Designing an antibody against a HicA family toxin

The target was a type II toxin-antitoxin system HicA family toxin: MPYKVKVIEKVLTSLGFEKTKKKCAHARWRHPDGRGTTVPNHGCNEIGTGLFRKILKDIYITEDDFHNLI

The starting antibody Fv, numbered sequentially along each chain, was: VH: EVQLVQSGAEVKKPGSSVKVSCKASGGSFSRYYISWVRQAPGQGLEWMGGIIPIRGRANYAQKFQGRVTITADESTSTAYMELSSLRSEDTAVYYCAREPLYTLLIDIWGQGTLVTVSS VL: NFMLTQPHSVSESPGKTVTISCTRSSGRINAHSLYWYQQRPGSAPTTVIYRADERPSGVPDRFSGSIDSSSNSASLTISGLKTEDEADYYCQSADYDNAAYVFGGGTKLTVL

This is the structural model for those sequences.
Amino acid sequence: MPYKVKVIEKVLTSLGFEKTKKKCAHARWRHPDGRGTTVPNHGCNEIGTGLFRKILKDIYITEDDFHNLI
Amino acid sequence: EVQLVQSGAEVKKPGSSVKVSCKASGGSFSRYYISWVRQAPGQGLEWMGGIIPIRGRANYAQKFQGRVTITADESTSTAYMELSSLRSEDTAVYYCAREPLYTLLIDIWGQGTLVTVSS
Amino acid sequence: NFMLTQPHSVSESPGKTVTISCTRSSGRINAHSLYWYQQRPGSAPTTVIYRADERPSGVPDRFSGSIDSSSNSASLTISGLKTEDEADYYCQSADYDNAAYVFGGGTKLTVL
């Protein structure tokens, strides 16, 4: 299932990530434990499965972990 | 039940190094953040750094940059903190702690390791 | 770079309520990276609050946390104080600019 950008951002925030740098289309998200990922800025757009899986890989959580957080 | 078991107390001379181990028994290790926190006698807690074992890259408090090395061995479920160029003010109890990457909650603390630096 | 300032000590009688403050010196206080730890003498710390107001399993609901944005501070509130609550309490928050964590100086709670 594709997820909206705002859902991804809510999960990242709940895990303690914070936006640190913004570009026109994307923002960098960082965690003090050294994790980081890049997420599109436009909250109503959906993220494709490829980018979704890359984000989960970047932050070292499973899809099941993600589902338990939403 | 998962536990973090640390190596025993050490007495060290100034200028030497100490390497403290932190072994996870009975549970997962690789997809956790393992952090190191010290507490000098009568003082507060001080964060030193941490590592995500599956990622393999540590991050450090600026105060300890250059003197601390944090590593992990996934095959033994053990993290290590090595502090070099020891001084008397490095006398402290050193704790490790574990935090799941899918939550912000530190769920387990090690028992602590007393390191005494004296001549 | 910031500091978290806590009172050095607080005291209160059993059954009463105490509040321990934690004020961030620069940058906005962030609820999602705000923790409280309890440390009894001779013991390792334990987590009593995470994400500013959430309790781990096993922590009594008389422990609560809050954020006050106007004073840039967090508070740990312990109601119905018990003698077993006598301990040191530390807040902790993230320094995102330096990829680090910062502890407050700690507060000794005495239950008289």

All structures and effects on binding were computed, not measured.

1. The first round made the light-chain mutations L:H32->E in CDR-L1 and L:A99->S in CDR-L3. The histidine lay against T13 and the alanine grazed P32 (target residues carry no prefix). According to the prediction, the variant bound about as well as the parent sequence, which was kept. Both contacts survived, and a new salt bridge between L:D97 and R30 brought no evident benefit.

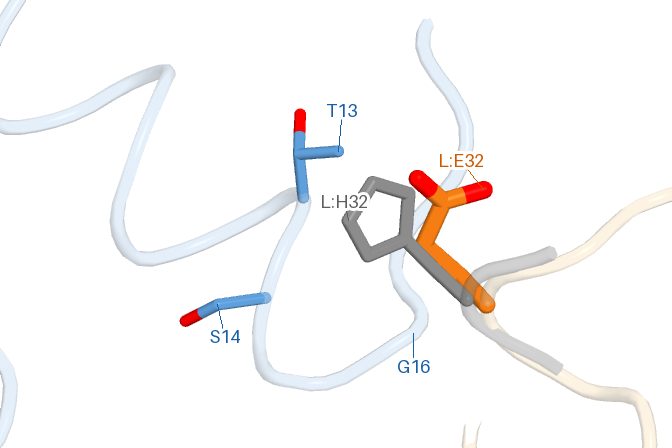
L:H32->E beside T13, S14 and G16, with the old side chain gray, the new one orange and target residues blue. Throughout, dashed lines are the polar contacts of just the one model drawn; some don't hold up in repeat predictions, and the text doesn't count them.

2. On the heavy chain, H:R31->K in CDR-H1 accompanied H:I52->V in CDR-H2. The arginine brushed Y60, I61, T62 and D65, while the isoleucine rested on R35. In the calculation, the pair appeared to compromise binding. Lysine formed a salt bridge with D65, but valine met D33 instead of R35, and H:L101 left Y60. Lost packing may have outweighed the new charge pair.

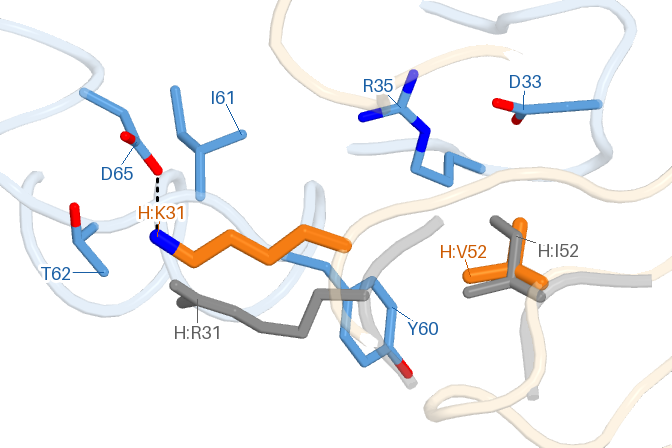
H:R31->K and H:I52->V with target D33, R35, Y60 and D65.

3. H:R31->N and H:Y33->D replaced that same arginine and a CDR-H1 tyrosine lying against D33. Against the target, they made for a far worse predicted binder. Asparagine found no steady partner, and the new aspartate sat against target D33, plausibly an unfavorable meeting of negative charges.

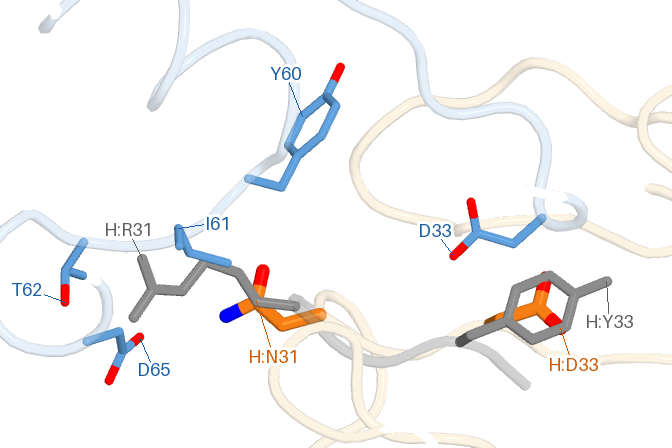
H:Y33->D and H:R31->N with target D33, Y60 and D65.

4. H:Y33->H altered the D33 contact again, while L:Y96->D replaced a CDR-L3 tyrosine that hydrogen-bonded to the G16 backbone and covered F17, E18, R30 and P32. The change seemed to hurt modelled binding. Histidine still reached D33, but aspartate retained only E18. Trading a broad aromatic contact for charge repulsion was the likely cost.

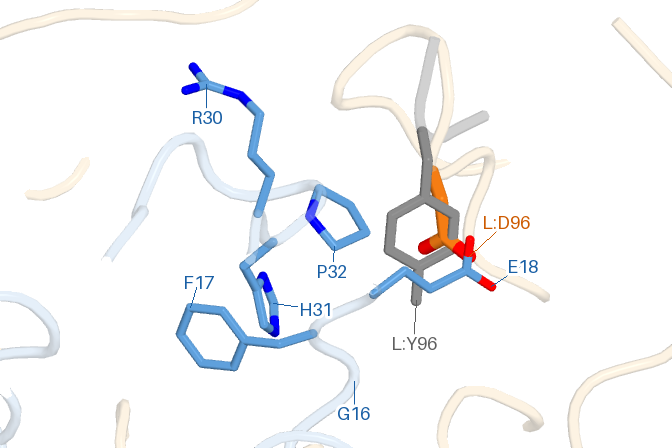
L:Y96->D with target G16, F17, E18, R30 and P32.

5. L:H32->K and L:A99->S revisited the residues beside T13 and P32. Swapping them in was predicted to leave a roughly equal binder, so the parent sequence stayed. Lysine held T13, and serine skimmed H31, P32 and G34 on the target. Since glutamate had behaved similarly, charge at L:32 seemed to matter little.

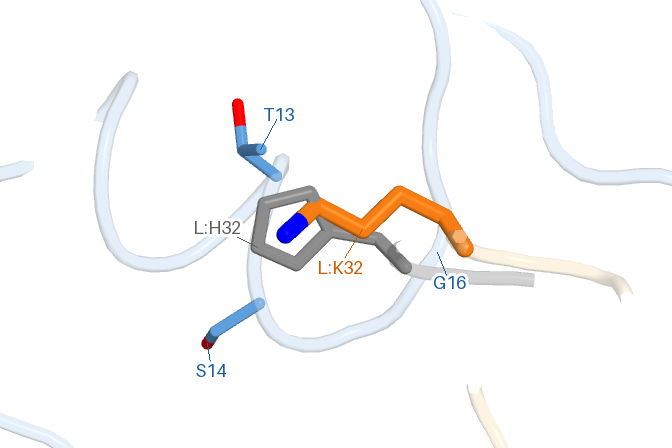
L:H32->K with target T13, S14 and G16.

6. H:I52->Q and H:R55->G changed CDR-H2, where the isoleucine touched R35 and the arginine bonded to the G34 backbone and leaned on Y60. The computed verdict was weaker binding. Glutamine reached both R35 and Y60, but glycine only grazed Y60. Lacking a side chain, it lost the G34 bond and may have loosened the loop.

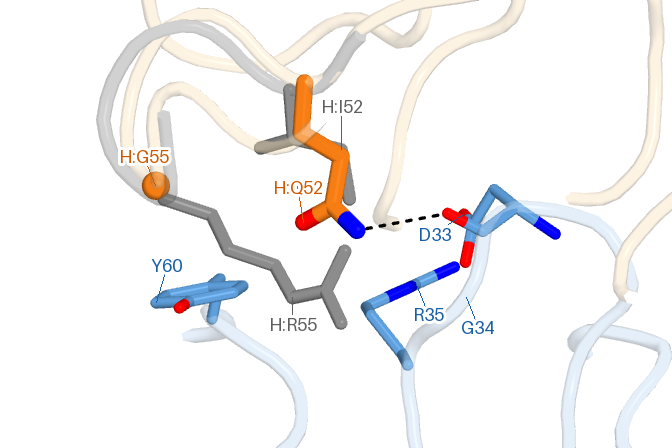
H:I52->Q and H:R55->G with target G34, R35 and Y60.

7. H:Y102->L replaced a CDR-H3 tyrosine resting on D65, and L:S33->M a CDR-L1 serine with no steady contact. According to the prediction, this variant bound better, and it became the parent sequence. Leucine touched I61 as well as D65, and methionine reached target G16, H31 and P32, although H:L101 lost Y60 and its hydrogen bond to R35. Added nonpolar packing probably helped, but neither mutation was tested alone.

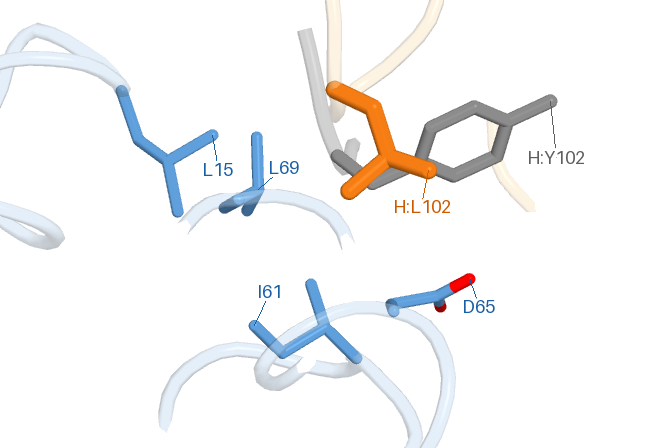
H:Y102->L with target L15, I61, D65 and L69.

8. This round combined H:R55->W, at the G34 and Y60 contact, with H:L104->I and L:Y101->W, whose original CDR3 residues touched L15 and P32 respectively. In the model, the trio appeared to compromise binding. H:W55 covered G34, R35 and Y60, hydrogen-bonding to Y60 instead of G34. Isoleucine kept L15, but L:W101 lost P32, perhaps because the larger ring fitted poorly.

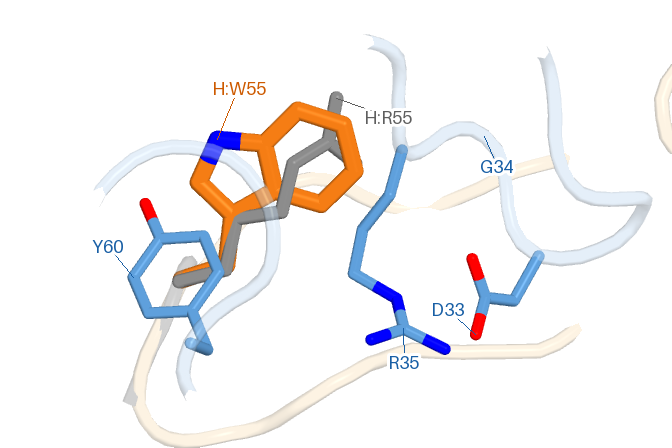
H:R55->W with target G34, R35 and Y60.

9. H:R31->F and H:R55->F removed arginines then bonded to the Y60 and G34 backbones, while L:M33->D replaced the methionine on target G16, H31 and P32. Together they made for a far worse predicted binder. Both phenylalanines lay against Y60 but could not supply those hydrogen bonds. Aspartate gave up the methionine's packing and sat near E18, probably adding repulsion.

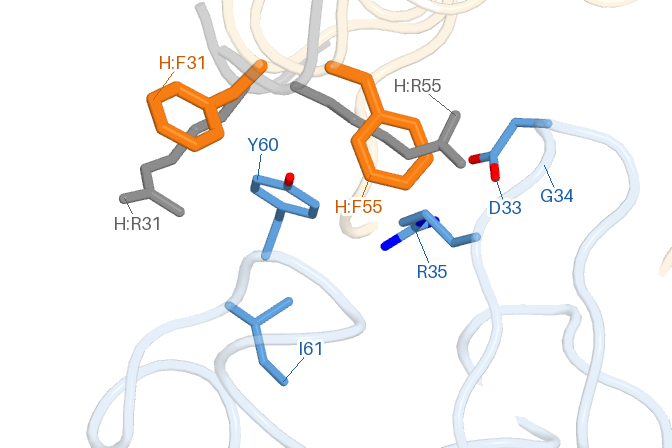
H:R55->F and H:R31->F with target G34, R35 and Y60.

10. H:E99->L changed a CDR-H3 glutamate with no steady target contact, and L:H32->Y the histidine now touching T13 and S14. The change seemed to help computed binding, and both mutations entered the parent sequence. Leucine made no steady contact and tyrosine kept the same partners, while H:R55 gained R35. The contacts did not clearly explain the gain, though a larger ring might cover the target helix better.

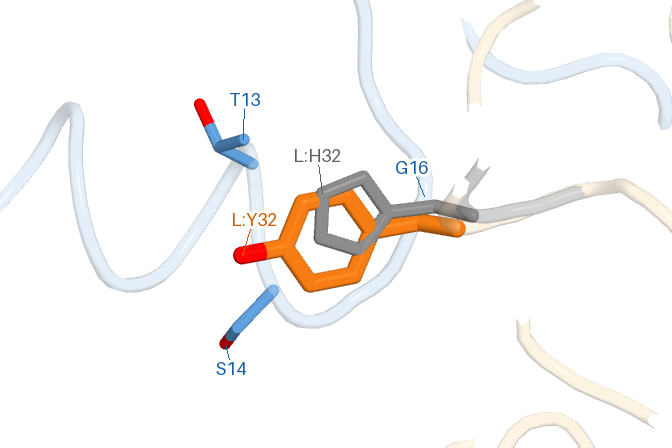
L:H32->Y with target T13, S14 and G16.

11. H:A58->T in CDR-H2 and L:D53->N in CDR-L2 altered residues without steady target partners. Swapping them in was predicted to leave a weaker binder. Neither replacement engaged the target, so the effect was presumably indirect. Despite gains elsewhere, H:R55 and L:R51 lost their bonds to the G34 and S14 backbones.

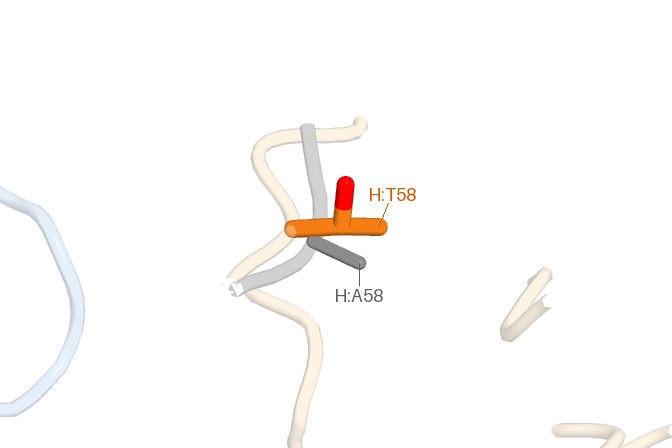
H:A58->T, with no target residue near enough to draw.

12. H:N59->P replaced a CDR-H2 asparagine that touched D33 and bonded to the P32 backbone, and L:R51->P the CDR-L2 arginine bonded to S14. In brief, the pair seemed to hurt predicted binding. H:P59 rested on D33 and G34, L:P51 had no steady partner, and L:A100 lost its backbone bond to P32. Proline cannot donate hydrogen bonds and restricts loop shape, either of which could have mattered.

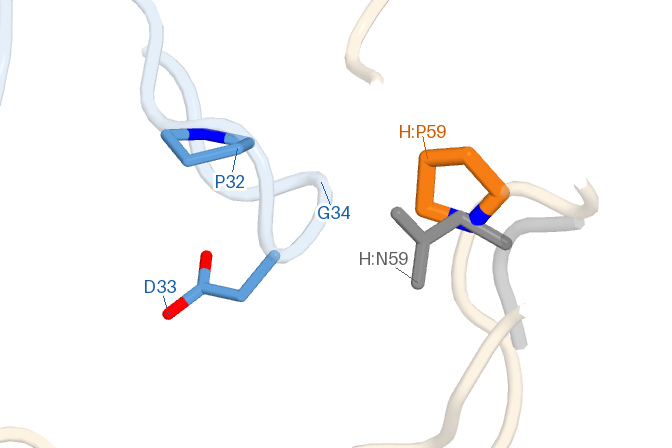
H:N59->P with target P32, D33 and G34.

13. H:Y33->R replaced the tyrosine on D33, and L:Y96->F removed the hydroxyl from the tyrosine bonded to G16. According to the prediction, the variant bound far worse than the parent sequence. Arginine formed a salt bridge with D33 and a hydrogen bond to target H31, but approached the positive R35. Phenylalanine lost G16 and R30. Both repulsion and the missing hydroxyl may have contributed.

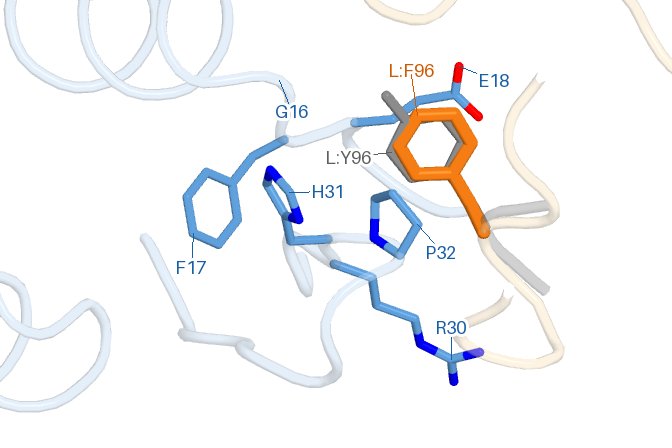
L:Y96->F with target G16, F17, E18, R30 and P32.

14. H:I54->N changed a CDR-H2 isoleucine lying on Y60, and L:R51->F the arginine bonded to S14. In the calculation, the pair appeared to compromise binding severely. Neither new residue held the target, and H:R55 lost its G34 bond. Weakening two separate parts of the interface may explain the large drop.

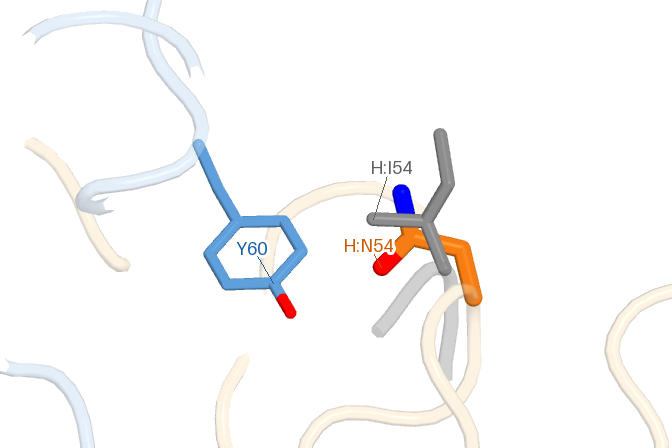
H:I54->N with target Y60.

15. H:L101->A shortened a CDR-H3 leucine resting on R35, while L:Y96->W enlarged the ring spanning G16 to E18 and R30 to P32. Against the target, they made for a far worse modelled binder. Alanine made only glancing contacts. Tryptophan kept the G16 bond but lost F17 and R30, while H:L102 left D65 and H:L104 left L15, suggesting a wider disturbance of fit.

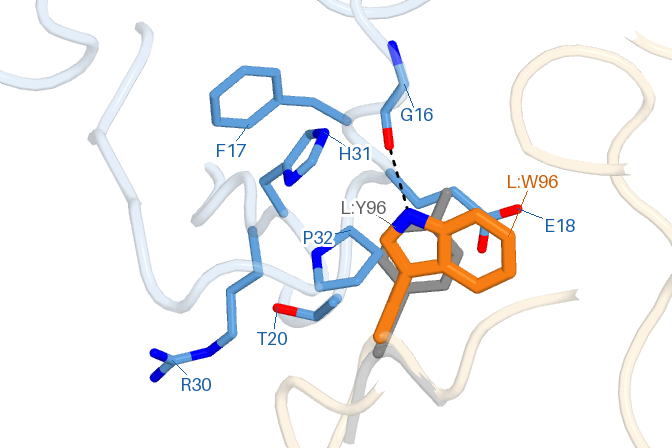
L:Y96->W with target G16, F17, E18, R30 and P32.

16. H:R31->L and H:R55->L replaced the arginines bonded to the Y60 and G34 backbones. The change seemed to hurt predicted binding greatly. Both leucines touched Y60, but the hydrogen bonds were gone. As with phenylalanine, nonpolar contact seemed a poor substitute for arginine's long reach and polar tip.

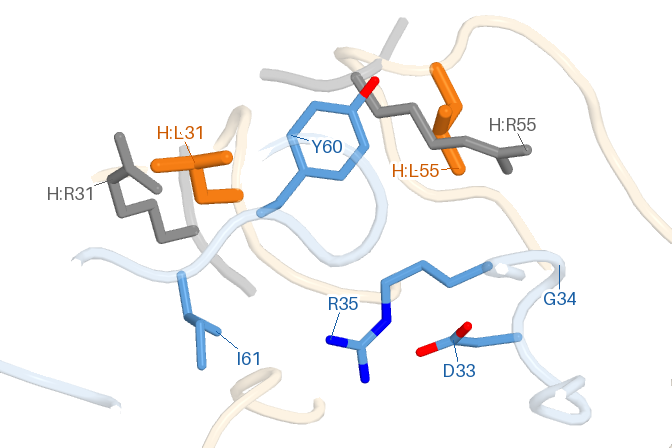
H:R55->L and H:R31->L with target G34, R35 and Y60.

17. H:Y33->S shrank the residue on D33, alongside H:A58->T and the CDR-H3 mutation H:P100->D, both at positions without steady contacts. Swapping these in was predicted to leave a stronger binder, and all three were kept. None engaged the target steadily, but H:R31 traded its Y60 bond for a salt bridge with D65, and H:I52 gained D33 and Y60. Meanwhile H:I54 left Y60 and H:R55 lost its G34 bond. The loops may have settled into a better fit, though no single mutation could be credited.

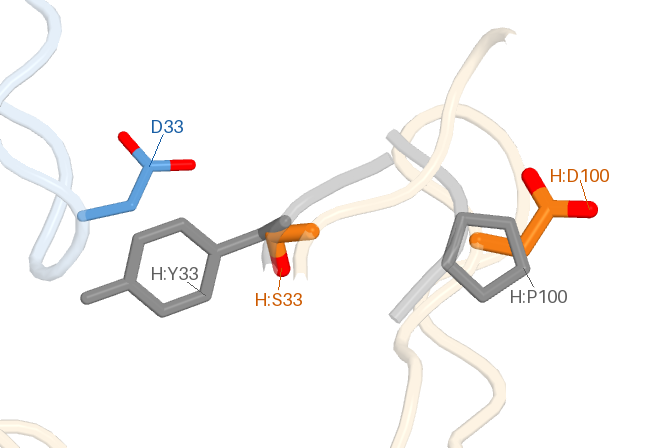
H:Y33->S and H:P100->D with target D33.

The best design carried H:Y33->S, H:A58->T, H:E99->L, H:P100->D, H:Y102->L, L:H32->Y and L:S33->M. It had a confidently modelled interface and was predicted to bind far better than the start. Its sequence was: VH: EVQLVQSGAEVKKPGSSVKVSCKASGGSFSRYSISWVRQAPGQGLEWMGGIIPIRGRTNYAQKFQGRVTITADESTSTAYMELSSLRSEDTAVYYCARLDLLTLLIDIWGQGTLVTVSS VL: NFMLTQPHSVSESPGKTVTISCTRSSGRINAYMLYWYQQRPGSAPTTVIYRADERPSGVPDRFSGSIDSSSNSASLTISGLKTEDEADYYCQSADYDNAAYVFGGGTKLTVL

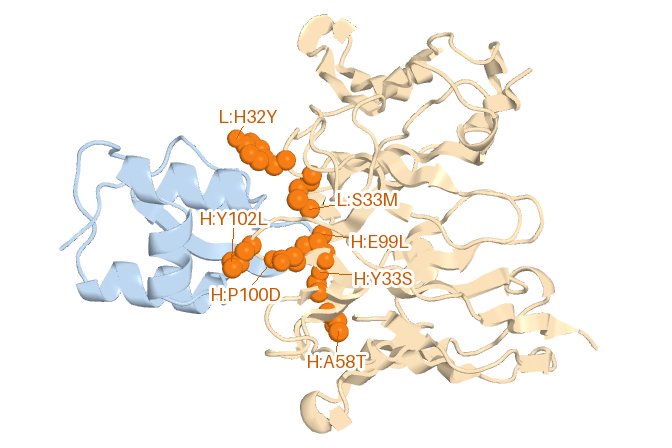
The final complex, with the target pale blue, the binder pale orange and side chains that differ from the start as orange spheres.

Because mutations always came in groups, the preferences at single positions remained inferences. Around target G16 to E18 and P32, the predictions favored broad, uncharged packing: tyrosine at L:96, supplying both a ring and a hydrogen bond, supported by methionine at L:33 and tyrosine at L:101. Along the target helices, they favored tyrosine at L:32 and leucines at H:102 and H:104.

They also favored hydrogen-bond donors facing the target's backbone, namely arginines at L:51 and H:55 and asparagine at H:59, along with arginine at H:31 near D65. In the best design, H:R55 bonded to K57 and H:R57 to G34, and both joined H:I52 around Y60. The predictions disfavored variants that put acids near E18 or against D33, placed arginine at H:33 beside R35, or exchanged those donors for glycine, proline or hydrophobic side chains.